The starting design was a 73-residue helical minibinder that lay against a helical face of its target, a YlbF family regulator from Eubacteriales. All the structures here were computed, and every gain, loss or lack of change was likewise an estimate rather than a measurement.

Target sequence: MNNLFEQARELANALLETKEGKKYQEAKYIFEGDNESIEMLQEYAKKTQDFQMRMQRGEAGPEFENAREELNKFVMQMKENTIITELFKAEGEFNQMVSSVMDIFNATLMGESEQQGGGCCGGGCGGCSGCH

Starting binder sequence: SLIAEAFELLGVREDADAETAETAYNAQRYVLRRLARRARSPRERRRYLRQLERLEAIYEAGMREVRREERRQ

The predicted pose of the binder on its target:
């Protein structure tokens, strides 16, 4: 039983030691040392949450479109920030590798069962906890 | 269209280029993951993770639609 937890930790450490894991850790380190980039993402997070609330309330019209335009202009600024874009790229590549490893893990558990078995988790499986 | 729904969720213009849409997508995913990691309760954490799953499902469905249409042309 306890050996399973250690094996999980060993797998996680191995993932971090890959090229993708090292690149992601370095990109995070650089980002966390850059106050301008941190503030930019924090401000983006606030604007996005506000925009999402407006959309959930069913707002429409010129004021809503202006809020969307403001958010779009901010995205254009982030796109020009190399520290941020490299962080996103590195995170994406790392998460893709982790996902591929988890696919192998799940396939082994399921004995190569179909992924689309009823009730499987995904974006549309909100009420189904414990899906494989 | 599905991609238009994805752009609406992301808050980007309908005529945004692919790089801009991808930047917004990655930014929102990063923010949601960070909020989930720093959540003060399991309920708050689950809320952020559900938002992330919804965002990913809508965006990936929209991108599949775009790729399918490009193959037909």
């Amino acid at each position: 039983m306890n050996n399973l937890f250690e094996q999980a930790r060993e797998l996680a450490n191995a993932l971090l030691e890959t090229k993708e894991g090292k690149k992601y850790q370095e990109a995070k380190y650089i980002f966390e040392g850059d106050n301008e980039s941190i503030e930019m993402l924090q401000e983006y997070a606030k604007k996005t949450q506000d925009f999402q609330m407006r959309m959930q309330r069913g707002e429409a019209g010129p004021e809503f479109e202006n809020a969307r335009e403001e958010l779009n202009k901010f995205v254009m600024q982030m796109k020009e920030n190399t520290i941020i874009t490299e962080l996103f790229k590195a995170e994406g590549e790392f998460n893709q590798m982790v996902s591929s490893v988890m696919d192998i893990f799940n396939a082994t558990l399921m004995g190569e069962s179909e992924q689309q078995g009823g009730g499987c988790c995904g974006g549309g499986c909100g009420g189904c906890s414990g899906c494989h | 269209s599905l991609i238009a729904e994805a752009f609406e969720l992301l808050g980007v213009r309908e005529d945004a280029d692919a790089e801009t849409a991808e930047t917004a997508y990655n930014a929102q995913r990063y923010v949601l993951r960070r909020l989930a990691r720093r959540a003060r309760s399991p309920r708050e954490r689950r809320r952020y993770l559900r938002q992330l799953e919804r965002l990913e499902a809508i965006y990936e469905a929209g991108m599949r639609e775009v790729r399918r249409e490009e193959r037909r042309q």

The binder's second helix made most of the contacts, with T23, A24, A27 and Y30 resting on a largely hydrophobic target surface that included L41, Y44, V75, M78 and F88. Its first helix reached target Q52 and M55. Binder R13 and D17, in the loop between these helices, formed salt bridges with target E69 and K79, while binder R33 paired with target E91. Each mutant was made from the running best, initially this design, and compared with it. The swaps all refer to binder positions.

The mutant with V12H and N26V was expected to be a much weaker binder. In the loop, V12 had only grazed target R68 and N72. The histidine hydrogen-bonded to N72 and packed against target V75, but neighbouring binder R13 lost its packing on N72. Position 26 touched target F88 as before. The new hydrogen bond may have come at the cost of the loop's fit.

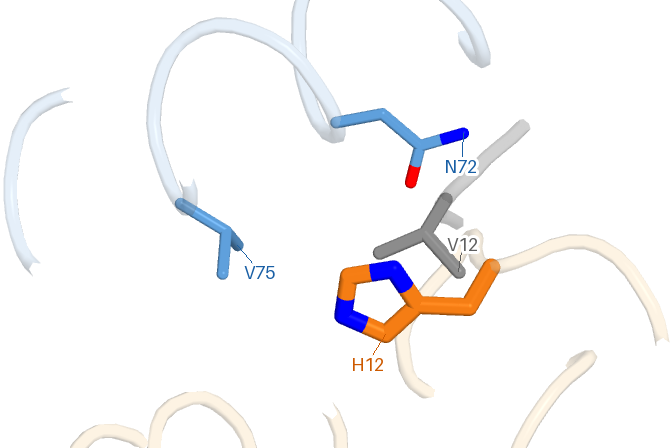
V12H beside target N72 and V75, with the old side chain gray, the new one orange and target residues blue. Dashes in these pictures mark polar contacts in a single prediction; the text goes by what most predictions agree on, which may be fewer bonds.

Combining A24W with R33N also gave a much weaker predicted binder. The tryptophan added target Y44 to the alanine's contact with V75, while the short, neutral asparagine gave up the salt bridge to target E91. Binder T20, Q28 and Y30 each lost some packing, suggesting that the bulky ring disturbed how the second helix sat.

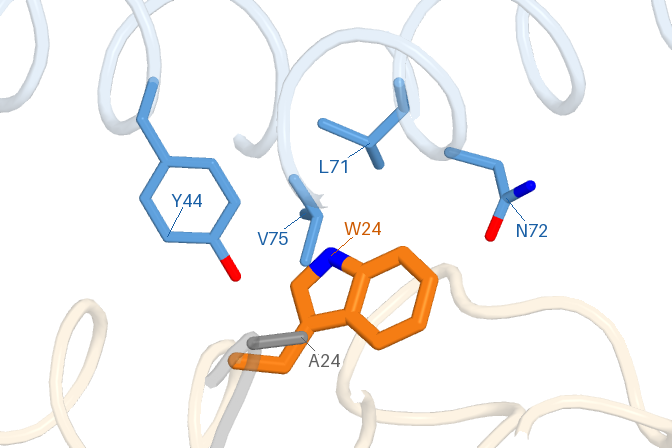
A24W among target Y44, L71, N72 and V75.

With R13H, A27R and A57H, binding was expected to be far weaker. R13 had paired with target E69, A27 had nestled against target Y44, M78 and F88, and A57 had no lasting contact. No reliable pose emerged. Pushing a charged arginine into that hydrophobic patch was a plausible cause, though it was not tested alone.

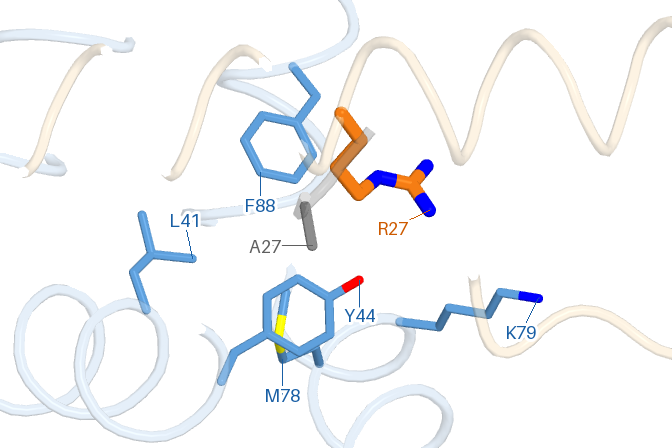
A27R with target L41, Y44, M78, K79 and F88.

L10I, G11D and D17R together made a much weaker expected binder, again without a trustworthy pose. L10 and G11 had lain lightly against the target near L71, and D17 had paired with target K79. Arginine would face that lysine with a like charge, and replacing glycine could restrict the turn out of the first helix.

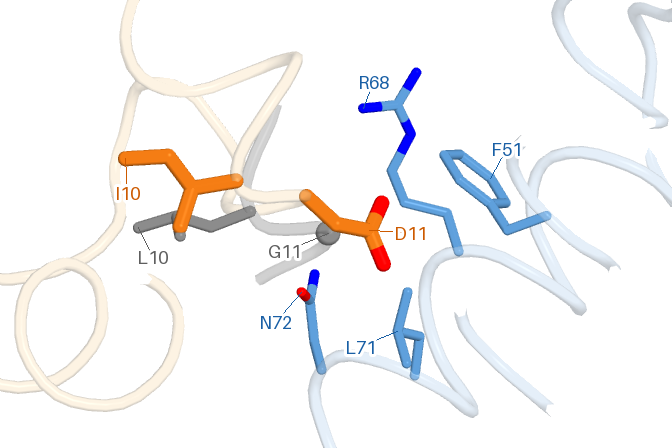
G11D and L10I near target F51, R68, L71 and N72.

The A27Q and L32M mutant was expected to bind about as well as the running best. Glutamine kept the alanine's packing partners and added a hydrogen bond to the backbone of target V75, while position 32 stayed clear of the target. Binder E19 gained a salt bridge to target K79, but binder T20, T23 and N26 lost contacts. Position 27 could evidently accommodate a longer neutral side chain.

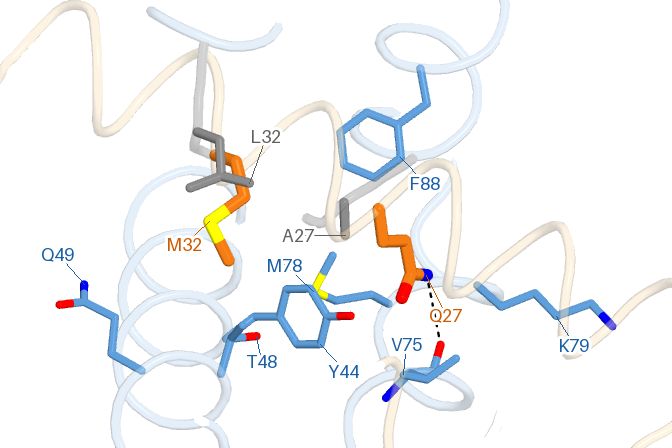
A27Q and L32M with target residues including Y44, V75, M78 and F88.

The mutant carrying E14D and N26G was expected to be a much stronger binder and became the running best. E14 had hardly reached target R68, whereas the shorter aspartate formed a salt bridge with it. Glycine gave up most of the asparagine's contact with target F88. Binder G11 gained a backbone hydrogen bond with target N72, and binder E8 and V12 packed on target R68 and V75, respectively, although the second helix shed some packing. A better-seated loop may explain the gain, but neither swap could be credited alone.

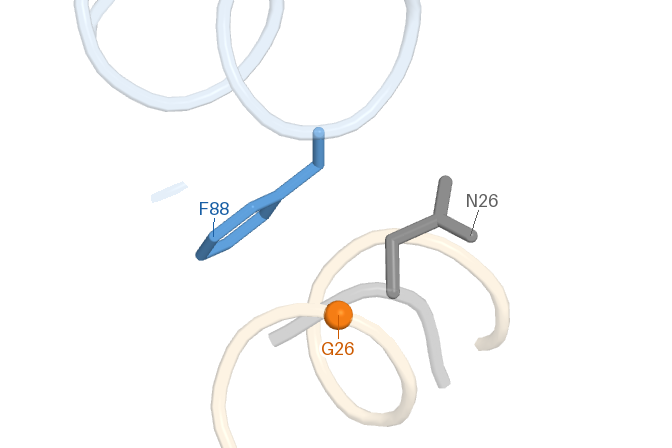
N26G beside target F88.

Adding L10F and E19D produced a much weaker predicted binder. The phenylalanine brushed more of the target than leucine had, including F51 and Q52, without packing firmly, and position 19 remained in slight contact with target K79. Binder G11 and V12 lost their backbone hydrogen bonds to target N72 and R68, as though the larger ring had displaced the loop.

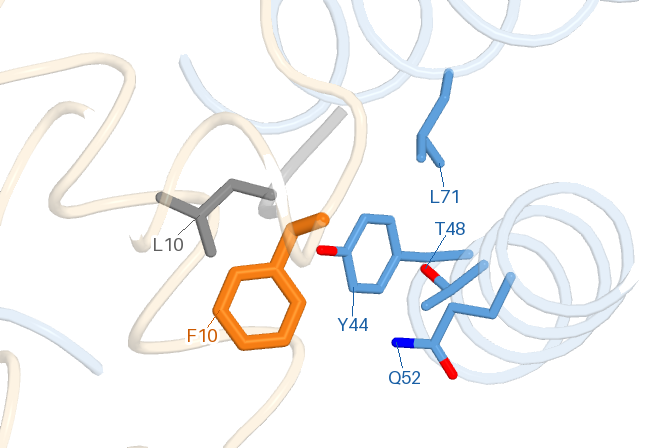
L10F near target Y44, T48, Q52 and L71.

E8R, G26S and R33Q left the expected binding essentially unchanged. R8 extended the glutamate's packing on target R68 to M55 and F64, but brought a positive charge close to that arginine. S26 restored packing on target F88, and Q33 lost the salt bridge to target E91. Gains and losses may have cancelled.

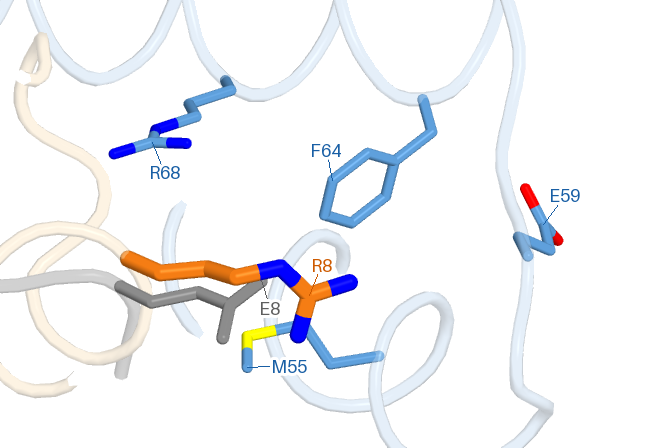
E8R among target M55, E59, F64 and R68.

A mutant with E8V, E19P and Q51E was expected to be neither a stronger nor a weaker binder. Valine packed on target R68 as glutamate had, proline settled against target K79, and position 51 lost a faint contact with target Q56. Binder R29 picked up contacts with target F88 and E91, to no net benefit.

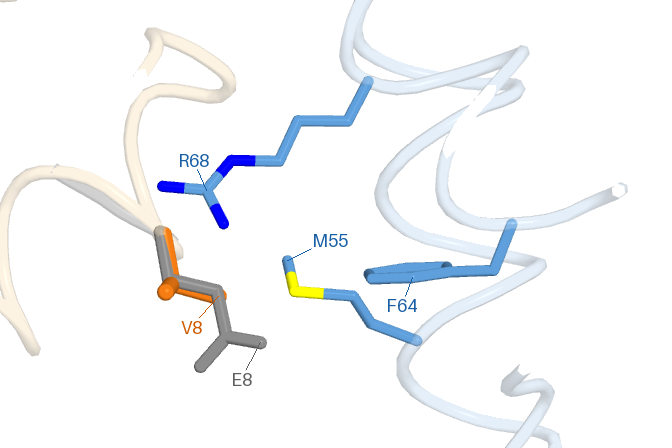
E8V near target M55, F64 and R68.

Together, E8L, T23V and A27G gave a stronger expected binder, and all were carried forward in the new running best. L8 packed on target M55 and F64 as well as R68, matching the reach of the earlier arginine without its charge. V23 kept the threonine's contacts with target V75, M78 and K79 and added F88, a sensible exchange of hydroxyl for methyl on a greasy surface. G27 only skimmed target Y44 and F88, where alanine had packed, perhaps letting the helix settle closer. Backbone hydrogen bonds appeared between binder A24 and target Y44 and between binder R29 and target F88, while binder Q28 lost its bond to target T48.

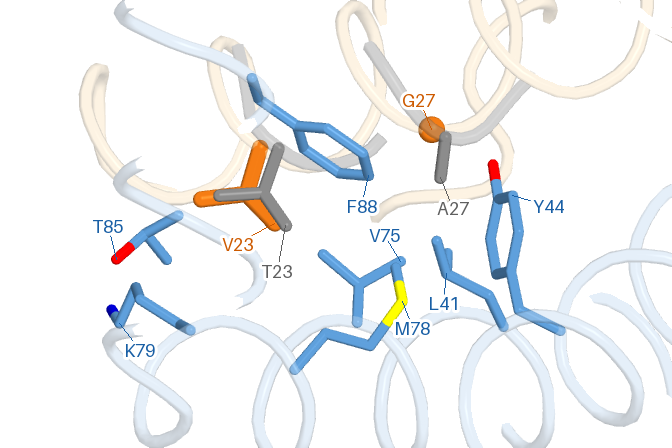
T23V and A27G with target residues including Y44, V75, M78, K79 and F88.

The R13L and Y30A mutant was predicted to bind much like the new running best. Leucine lost the salt bridge to target E69 but packed on R68, E69 and N72, keeping the backbone hydrogen bond to N72. Alanine surrendered most of the tyrosine's packing on target L41 and F88, so that ring appeared dispensable in this combination.

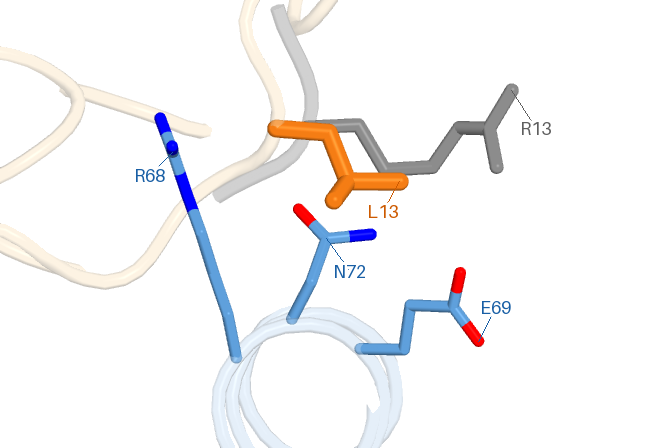
R13L beside target R68, E69 and N72.

Pairing R13L with R71A made no real difference to expected binding. L13 made the same contacts again, and binder position 71, in the third helix, had no lasting contact before or after. This came closest to testing R13L alone, and suggested that packing could stand in for the salt bridge.

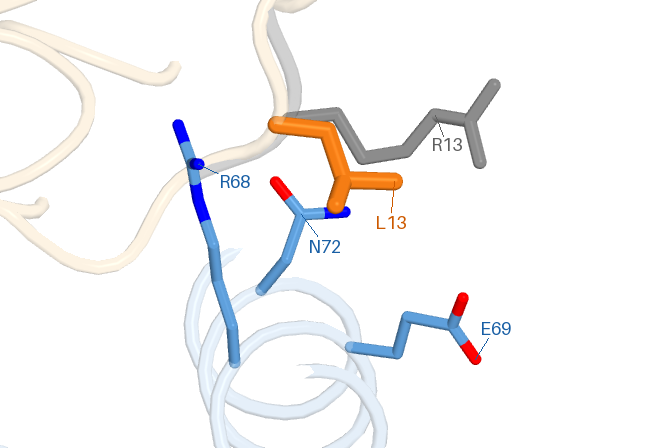
R13L with target R68, E69 and N72.

With E5K, R13L and T20V, predicted binding again held level. Position 5 stayed off the target, and L13 behaved as before. V20 packed on target M76 and K79 but lacked the threonine's hydrogen bond to the lysine. Binder E19 replaced D17 as that lysine's salt-bridge partner, possibly compensating, and binder G11 lost its bond to target N72.

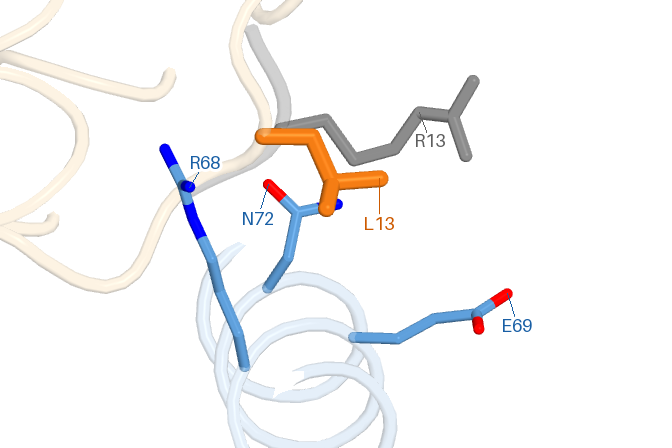
R13L against target R68, E69 and N72.

E19D with R29G was expected to be an equally good binder. The shorter aspartate drew back from target K79, and glycine lost both the arginine's salt bridge to target E91 and its hydrogen bond to the F88 backbone. Binder Y30 and R33 gained packing on target L87 and N95, respectively. The tolerance of E19D here pointed to L10F as the likelier cause of the earlier loss.

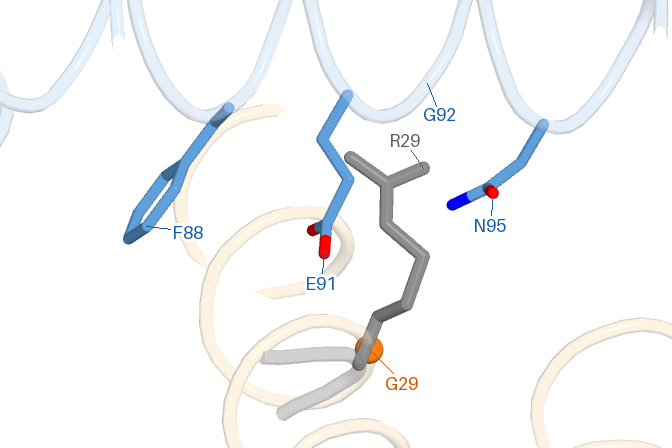
R29G near target F88, E91, G92 and N95.

The swaps F7Y and R13L also left predicted binding about where it was. Tyrosine, like phenylalanine, only brushed target R68, giving its hydroxyl no evident role. L13 again traded the salt bridge for packing, and binder V12 lost its packing on target V75 without a clear penalty.

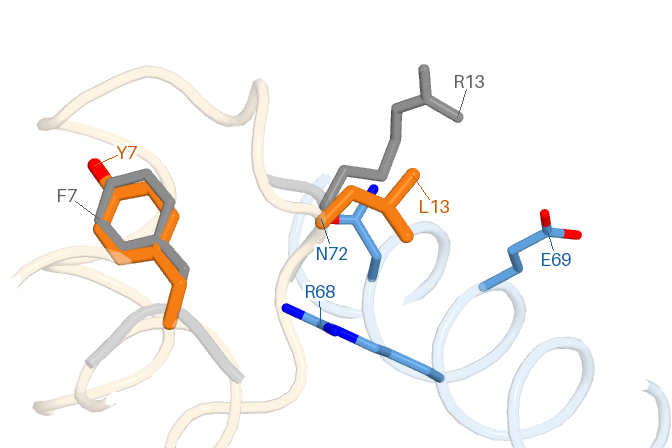
R13L and F7Y with target R68, E69 and N72.

The mutant bearing L10R, G11Y and V12A was expected to be a far weaker binder. Where leucine had grazed target L71, R10 packed on target N72 and placed its charge near target R68. Y11 hydrogen-bonded to N72, but the glycine's backbone-to-backbone bond was gone, and A12 lost the valine's hold on target R68 and V75. The binder shifted, bringing its I3 and F7 onto the target while L8 lost its packing. The turn seemed unable to absorb these changes together.

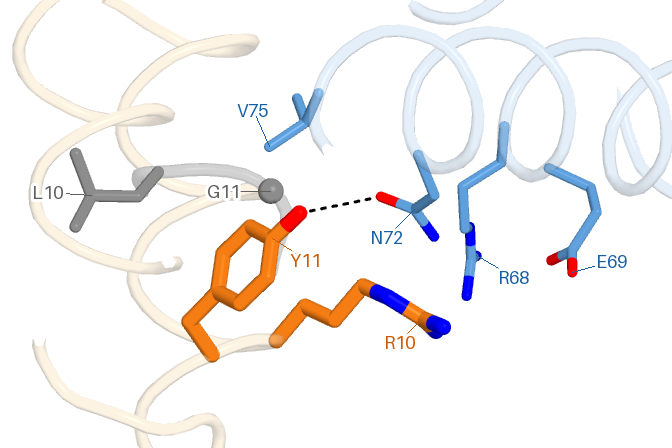
G11Y and L10R with target R68, E69, N72 and V75, the old binder laid onto the new pose.

V12Q, V23D and Q28T likewise yielded a much weaker expected binder. Both valines had packed on target V75, and Q28 had a backbone hydrogen bond with target Y44. No dependable pose was found, leaving the cause uncertain, but burying aspartate against target V75, M78 and F88 would probably be costly.

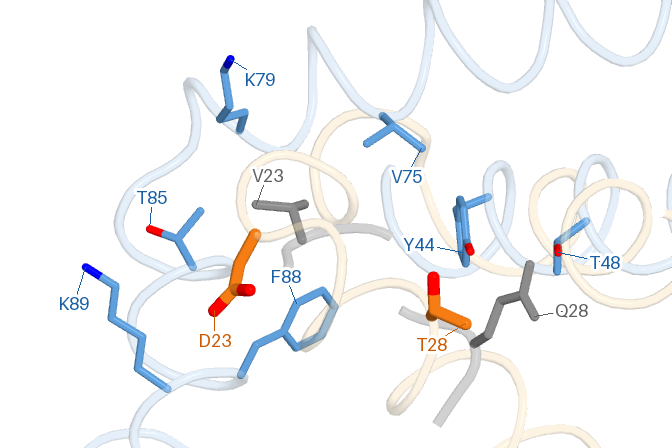
V23D and Q28T with target residues including Y44, T48, V75 and F88, the mutant laid onto the earlier design's pose.

The best design overall carried E8L, E14D, T23V, N26G and A27G. It had a confidently modelled interface and was expected to be a much stronger binder than the starting design.

Final binder sequence: SLIAEAFLLLGVRDDADAETAEVAYGGQRYVLRRLARRARSPRERRRYLRQLERLEAIYEAGMREVRREERRQ

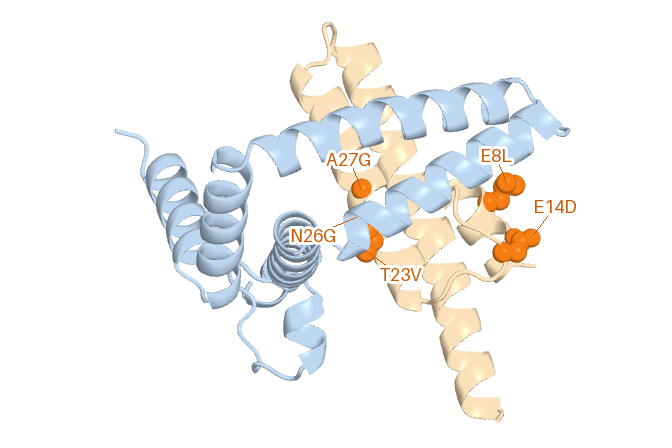
The whole final complex, with the target pale blue, the binder pale orange and side chains that differ from the start as orange spheres.

For this target, the predictions favored a well-seated loop flanked by compact hydrophobic contacts, although every preference was inferred from combined swaps. Binder position 8 suited leucine against target M55, F64 and R68. Binder G11 and V12 supplied backbone hydrogen bonds to target N72 and R68, while aspartates at binder positions 14 and 17 met target R68 and K79. Along the binder's second helix, the favored residues were valine at 23, alanine at 24 and glycine at 26 and 27, facing target Y44, V75, M78 and F88. Binder positions 13, 19, 20, 29, 30 and 33 touched the target but tolerated replacement in at least some combinations.

The predictions argued against altering binder L10, G11 or V12, since every mutant that did so was expected to bind far more weakly. They also discouraged a bulky ring at binder position 24, a charge at 23 or 27, and positive side chains at 10 or 17, close to target R68 and K79.